# Binding a loop-rich face of the Obg domain

How does a small helical protein hold on to a surface made mostly of loops? The site considered here, on the Obg domain of the GTPase Obg from Chlorobaculum tepidum, mixes aromatic rings and prolines with charged side chains and exposed backbone. A binder has to cover the nonpolar parts while paying for any polar group it takes away from water.

Target sequence: MKFVDSAKISVKAGDGGRGCVSFRREKFVPKGGPDGGDGGRGGHVYLRANKQLTTLLDFKYRKSYIAGRGGHGLGARKSGKDGKDVIIGVPCGTVVRNVETGEVICDMVEDGQEIMIAKGGRGGWGNQHFATATRQAPRFAQPGEPGEEYELEMELKLM

Starting minibinder, 79 residues: APKYWSEEIKKEQVMFALSVVATLMQLKITPGQEEVLKKYGFKSFEELFEWIKKEGEKKIHKLLEAMDDLQKVLSKEQQ

Co-folded model of the target and the binder:
């Protein structure tokens, strides 16, 4: 197969947010338990095939794509907001390869085809999960998981 | 091996996991928690605690899978 256009980009899915450590007093409850919420998930990075796109030229000007970070967990059992996803449009006929491994990840063939190319990291636990005894609840917020990172080589097939 | 995991982040995840499991060792185990232990090949939270100390950082993905399953069970049990 002959390729007429190529580009190399980096993608970084968002990290998950950290969990919250908090304790709450409620009206008529003299001793409140742990109520820290979880961090939100990091944003995902997607590729989406678009028949209106015919070249990889835009990727010569923007080579780094980073999805939003997940929000910090909140008190009152509220989760952090999920990070904003990133959708990268590519021409139909784009083959995507992991630069580090050389493996083909996907072949973007049909208009509207979408694939998650980098997964956002999971949000960290808040202390709400330990509503037993306040002195036994963790006072340590779990960090979120890092989002996936890749360097991608994209090649447009000769059609 | 995912290169985006720093050593600091792995250590923090291990320390958090040890804190959670240490807390659960002091409580009466539930059937749901027993199922998570069995799924990952542990007879008790004491055994899981020792495994995390020795292997948790090196086998971070297995650790996080086990902790994720445990979180789901704990969340259901609060309802």
């Amino acid at each position: 197969m002959k390729f007429v256009d190529s580009a190399k980009i980096s993608v970084k899915a968002g990290d998950g947010g950290r969990g919250c450590v908090s304790f709450r007093r409620e009206k008529f409850v003299p001793k409140g338990g742990p109520d820290g919420g979880d961090g939100g998930r990091g944003g995902h990075v997607y590729l989406r095939a678009n028949k209106q796109l015919t070249t990889l030229l835009d990727f010569k000007y923007r080579k780094s794509y980073i999805a939003g970070r997940g929000g910090h967990g909140l008190g009152a059992r509220k989760s952090g907001k999920d990070g904003k996803d990133v959708i990268i449009g590519v021409p139909c006929g784009t083959v995507v390869r992991n630069v580090e491994t050389g493996e083909v990840i996907c072949d973007m063939v049909e208009d509207g085809q979408e694939i998650m190319i980098a997964k956002g990291g999971r949000g960290g636990w808040g202390n709400q999960h330990f509503a037993t005894a306040t002195r036994q609840a963790p006072r340590f917020a779990q960090p979120g998981e890092p989002g996936e990172e890749y360097e991608l080589e994209m090649e447009l097939k000769l059609m | 091996a995912p290169k985006y995991w720093s050593e600091e982040i792995k250590k923090e995840q291990v320390m958090f996991a040890l804190s959670v499991v240490a807390t659960l060792m002091q409580l009466k185990i539930t059937p749901g928690q027993e199922e998570v232990l069995k799924k990952y090949g542990f007879k008790s939270f004491e055994e899981l605690f020792e495994w995390i100390k020795k292997e948790g950082e090196k086998k971070i993905h297995k650790l996080l899978e086990a902790m994720d399953d445990l979180q789901k069970v704990l969340s259901k049990e609060q309802q």

In the starting model, the binder's N-terminal loop lies along target residues Glu145 to Glu149. Helix 1 meets target Trp125, Phe130 and the stretch from Phe140 to Pro143, while helix 4 meets target Arg122, Trp125, His129 and Phe130. Every structure, gain, loss and neutral effect described here is computed, not measured. Each variant is compared with its parent, the best design up to that point.

## Helix 1 and the terminal loops

F16W, in helix 1, is predicted to be beneficial. Binder Phe16 rests against target Trp125, Phe140, Ala141 and Gln142, and the tryptophan trades Trp125 for Pro143 while keeping the others. Nearby, binder Glu12 gains a salt bridge to target Arg18, and binder Gln13 stops packing against target Gln142. The larger indole probably covers this loop more fully. This variant becomes the parent.

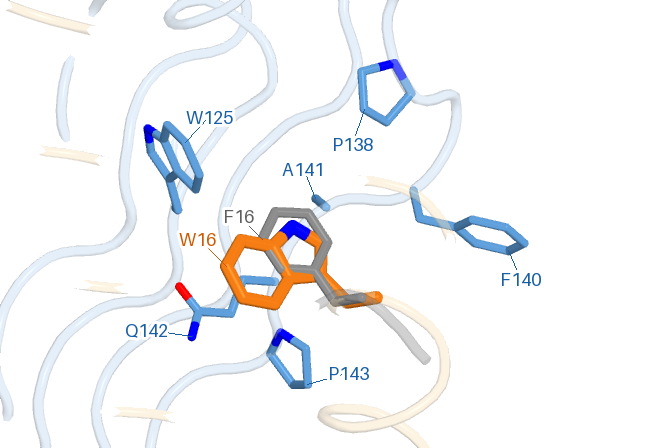
F16W, with the old side chain in gray, the new one in orange and target residues, including Trp125 and Phe140 to Pro143, in blue. The close-ups each come from a single predicted structure, whose polar contacts are dashed; the text goes by what most predictions agree on, which may be fewer bonds.

With Q78N, in the C-terminal loop, predicted binding is unchanged. Binder Gln78 lies against target His129 and hydrogen-bonds to its backbone, whereas the shorter asparagine bonds to the backbone of target Gln128. Binder Lys3 also loses its packing against target Glu100. One backbone partner seems about as good as the other, and the parent keeps Gln78.

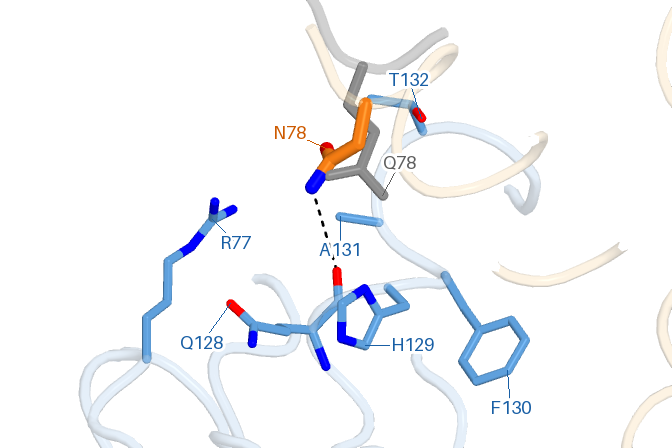
Q78N beside target Arg77 and Gln128 to Thr132.

Y4D, in the N-terminal loop, is predicted to be neutral. Binder Tyr4 covers target Pro146, Glu148 and Glu149, but aspartate finds no lasting partner on this acidic stretch. The salt bridges from binder Lys3 to target Glu100 and from binder Glu12 to target Arg18 also disappear. New contacts may compensate: the backbone of binder Ala1 hydrogen-bonds to target Asn98, and binder Pro2 settles against target Glu148 and Tyr150. The mutation is not carried forward.

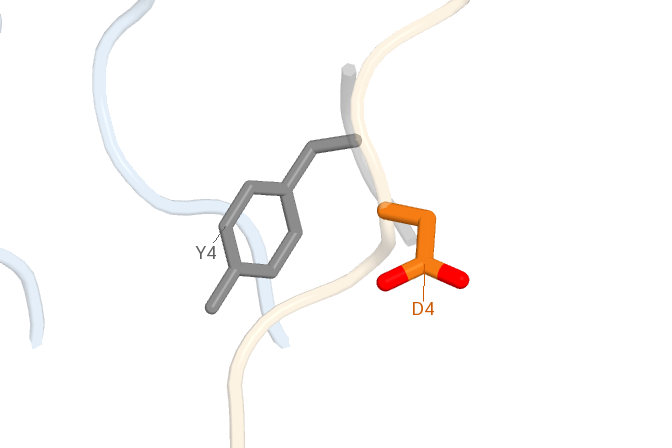
Y4D, with the old binder superimposed on the new pose.

Back in helix 1, W16Y ranks worse. The parent's Trp16 spans target Phe140 to Pro143, while the tyrosine variant cannot be placed reliably, so its contacts are unknown. Tyrosine is smaller and ends in a polar hydroxyl, which may suit this surface less well than a broad indole. Trp16 stays.

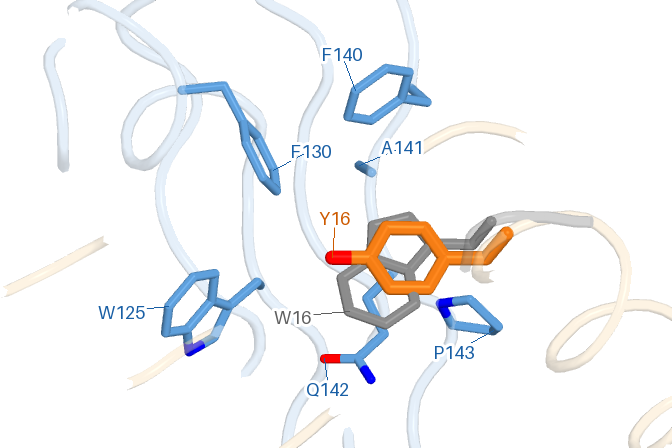
W16Y among target Trp125, Phe130 and Phe140 to Pro143.

Computed binding goes down with K3M. In the parent's N-terminal loop, Lys3 leans on target Glu100 and forms a salt bridge with it, and the variant has no dependable bound model. Methionine is similarly long but uncharged, which suggests that the charge matters. However, Y4D loses the same bridge at no net cost, so that reading is tentative. The parent is retained.

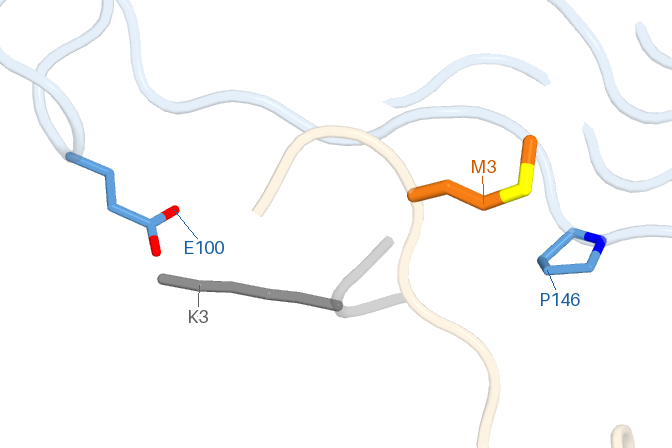
K3M overlaid on the parent's pose, near target Glu100 and Pro146.

K3Y is predicted to be strongly deleterious. A bulky neutral ring cannot reproduce the lysine's salt bridge to target Glu100, and the binder's placement again becomes uncertain. Both mutations at this position remove a positive charge near acidic target residues, and the stiffer tyrosine may also be harder to accommodate. Lys3 stays.

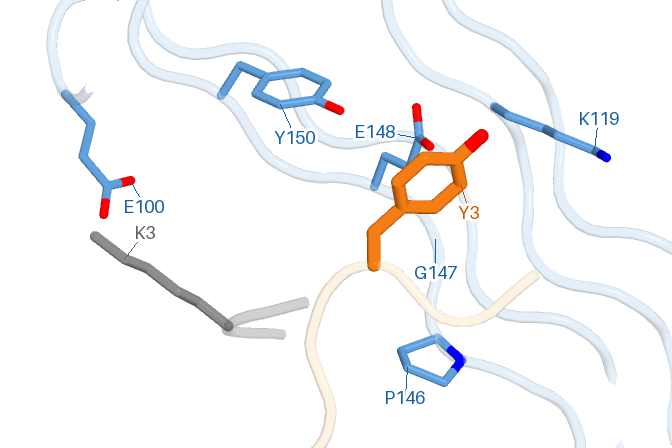
K3Y overlaid on the parent's pose, with target Glu100, Lys119, Pro146 to Glu148 and Tyr150.

## Around target Pro143 and Pro146

Predicted binding is sharply reduced by Q13L, in helix 1. Binder Gln13 hydrogen-bonds to target Gln142 and to the backbone of target Pro143, and also rests against that proline. The leucine variant yields no trustworthy complex. Leucine has a similar size but its side chain cannot form hydrogen bonds, so it would probably cover these polar groups without satisfying them. The parent keeps its glutamine.

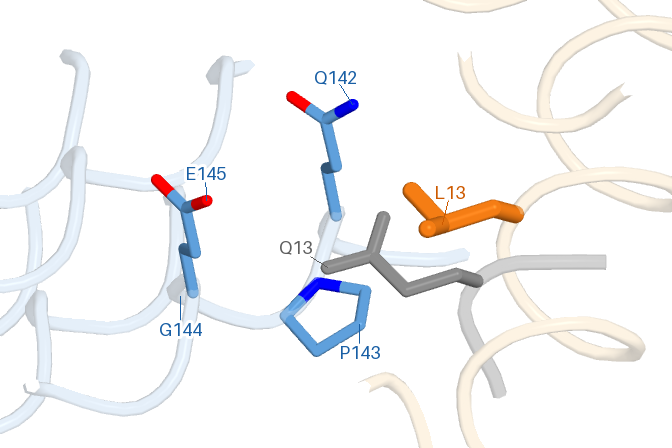
Q13L facing target Gln142 to Glu145.

W16N ranks worse than the parent and is set aside. A small amide replaces the ring that covers target Phe140 to Pro143, and no clear binding arrangement emerges. The likely cost is lost nonpolar surface, consistent with phenylalanine and tyrosine also falling below tryptophan.

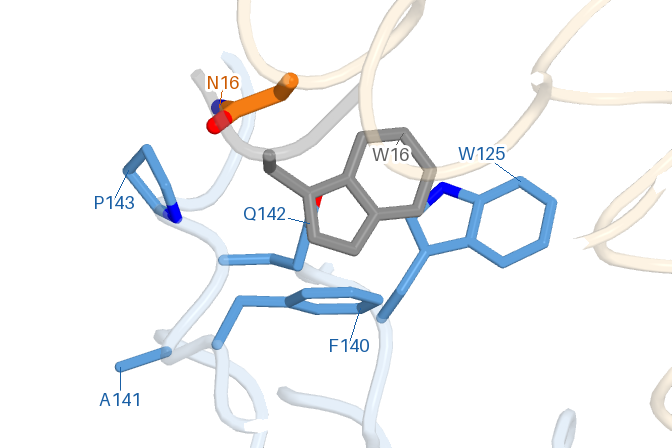
W16N beside target Trp125 and Phe140 to Pro143.

With E12A, in helix 1, computed binding goes up. Binder Glu12 touches target Pro143 and forms a salt bridge with target Arg18. Alanine keeps only the proline contact, and binder Lys3 no longer packs against target Glu100, so the contacts do not explain the gain. Possibly alanine's preference for helices helps, or the exposed salt bridge barely repays the cost of ordering and desolvating its partners. The new parent carries F16W and E12A.

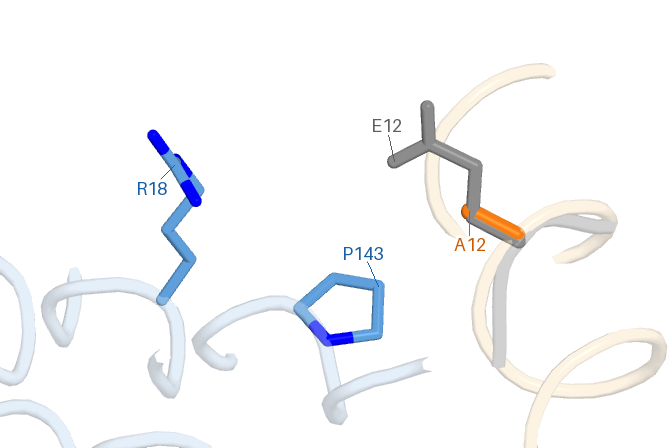
E12A with target Arg18 and Pro143.

W5D, in the N-terminal loop, ranks far worse. Binder Trp5 lies against target Glu145 and Pro146, whereas the aspartate variant has no well-defined position on the target. Aromatic rings pack well against proline. Aspartate would give up that surface and put a negative charge near a glutamate, and either effect could contribute. Trp5 is retained.

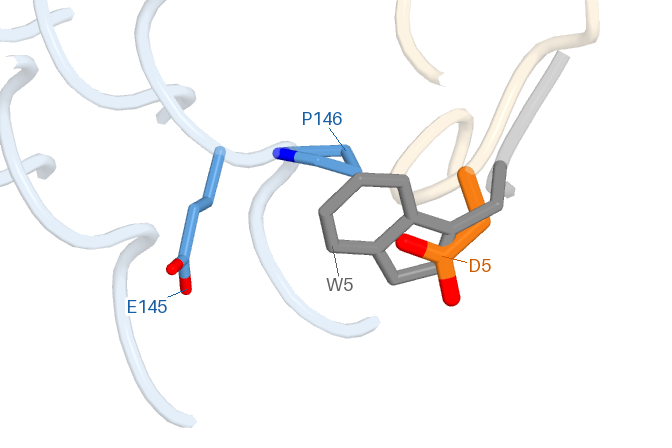
W5D overlaid on the parent's pose, next to target Glu145 and Pro146.

Made in the parent that now carries Ala12, W16N is predicted to be strongly deleterious. Here binder Trp16 touches target Trp125, Ala141, Gln142 and Pro143, and the asparagine variant once more cannot be placed with confidence. A loss in both backgrounds supports the inference that this position needs a large ring, and Trp16 stays.

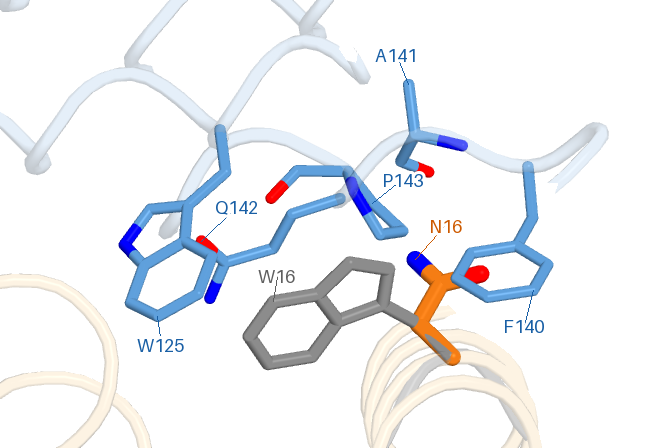
W16N overlaid on the pose of the Ala12 parent, with target Trp125 and Phe140 to Pro143.

## Helix 4 and the aromatic cluster

Predicted binding is greatly improved by Q71M. Binder Gln71 sits against target Trp125 and His129 and hydrogen-bonds to both. Methionine gives up those bonds, keeps the packing and reaches target Phe130 as well. Meanwhile, binder Asp68 gains a hydrogen bond to target Trp125, and binder Ser75 packs against target His129. A flexible, polarizable thioether plausibly fits among these rings better than an amide, especially when a neighbor takes over the bond to the indole. Q71M joins F16W and E12A in the parent.

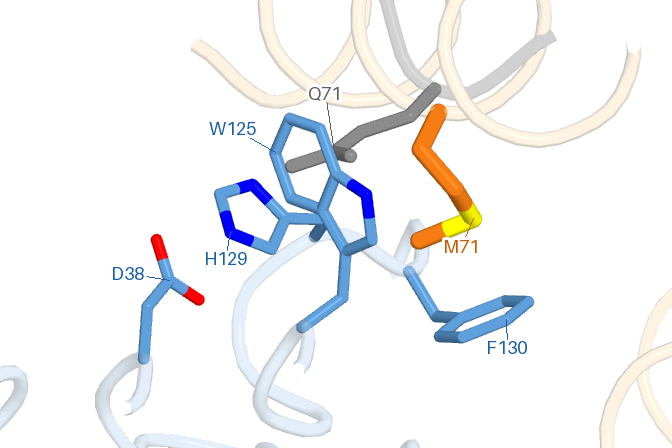
Q71M among target Asp38, Trp125, His129 and Phe130.

One turn along the helix, L74A is predicted to be deleterious. Binder Leu74 presses against target Phe130, while alanine touches target His129 instead. Binder Val20 also loses contact with target Phe140. A methyl group is probably too short to cover Phe130 from here, and the parent keeps Leu74.

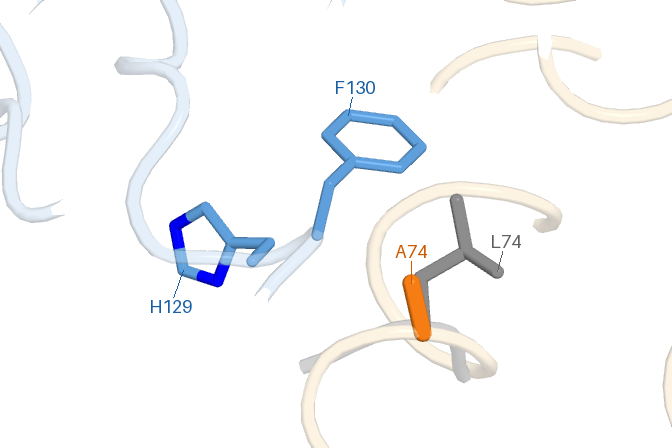
L74A beside target His129 and Phe130.

## The edges of the interface

Y4F leaves predicted binding unchanged. Binder Tyr4 lies along target Pro146 to Glu149, and phenylalanine keeps those contacts apart from Gly147. The hydroxyl appears to add little, and the parent stays as it is.

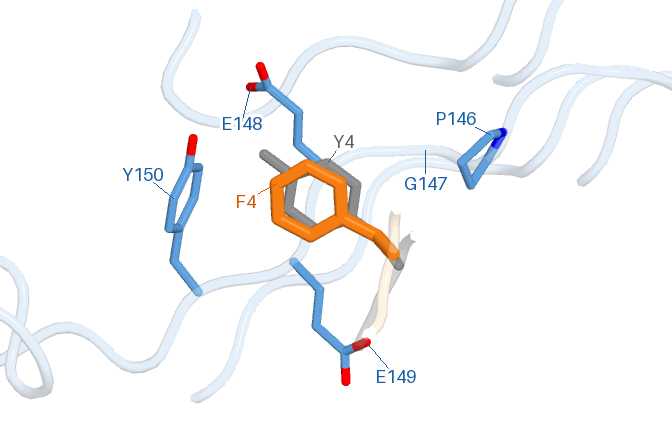
Y4F along target Pro146 to Tyr150.

S19F, in helix 1, ranks about level with the parent and is not adopted. Both serine and phenylalanine touch only target Phe140. The added ring finds no further partner, which may be why its extra nonpolar surface brings no benefit.

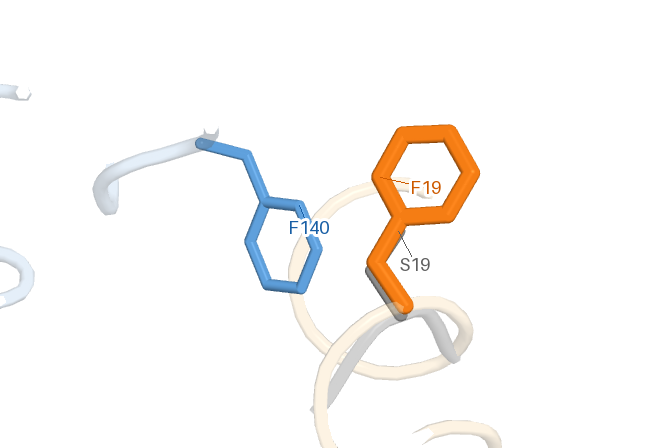
S19F next to target Phe140.

Y4N is predicted to be neutral. Asparagine keeps the tyrosine's contact with target Pro146 and hydrogen-bonds to the backbone of target Gly147, but loses target Glu148 and Glu149. With aspartate and phenylalanine also tolerated, binder position 4 seems to matter less than its broad contact suggests. Tyr4 remains.

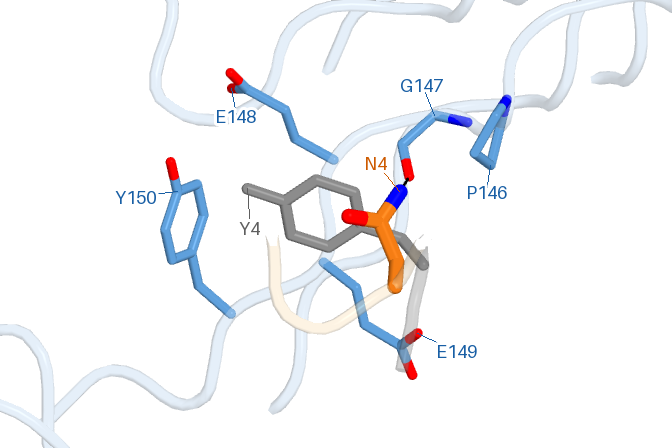
Y4N along target Pro146 to Tyr150.

## The interface as a whole

The best design overall combines E12A, F16W and Q71M. It ranks far better than the start, and its interface is predicted with confidence.

Final sequence: APKYWSEEIKKAQVMWALSVVATLMQLKITPGQEEVLKKYGFKSFEELFEWIKKEGEKKIHKLLEAMDDLMKVLSKEQQ

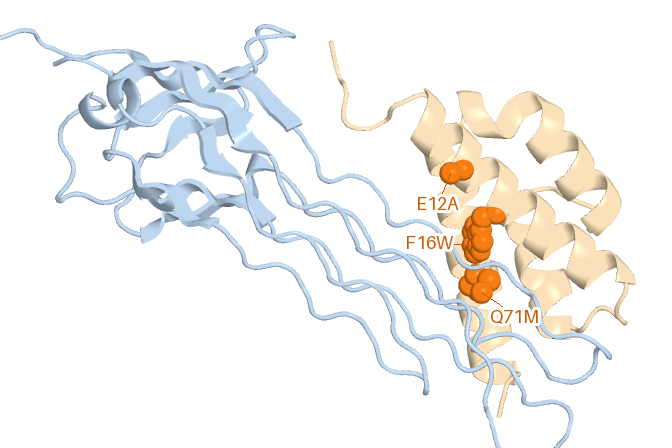
The final complex, with the target in pale blue, the binder in pale orange and side chains that differ from the start as orange spheres.

The predictions favor a binder that covers the target's rings with substantial nonpolar side chains. On helix 4, that means methionine at position 71 against target Trp125, His129 and Phe130, with leucine at 74 also on Phe130. On helix 1, they favor tryptophan at 16 over target Trp125 and Ala141 to Pro143, and alanine over glutamate at 12. In the N-terminal loop, they favor tryptophan at 5 against target Glu145 and Pro146.

They also favor keeping certain polar residues. Binder Gln13 hydrogen-bonds to target Gln142 and the backbone of Pro143 and Gly144 in the final model. Binder Lys3 outranks both replacements tried, although it makes no steady contact in that model. Binder positions 4, 19 and 78 tolerate the mutations tested. The changes to avoid, by these predictions, are smaller side chains at binder positions 16 and 74, an acid at 5, a neutral replacement at 3, and a nonpolar side chain in place of the amide at 13.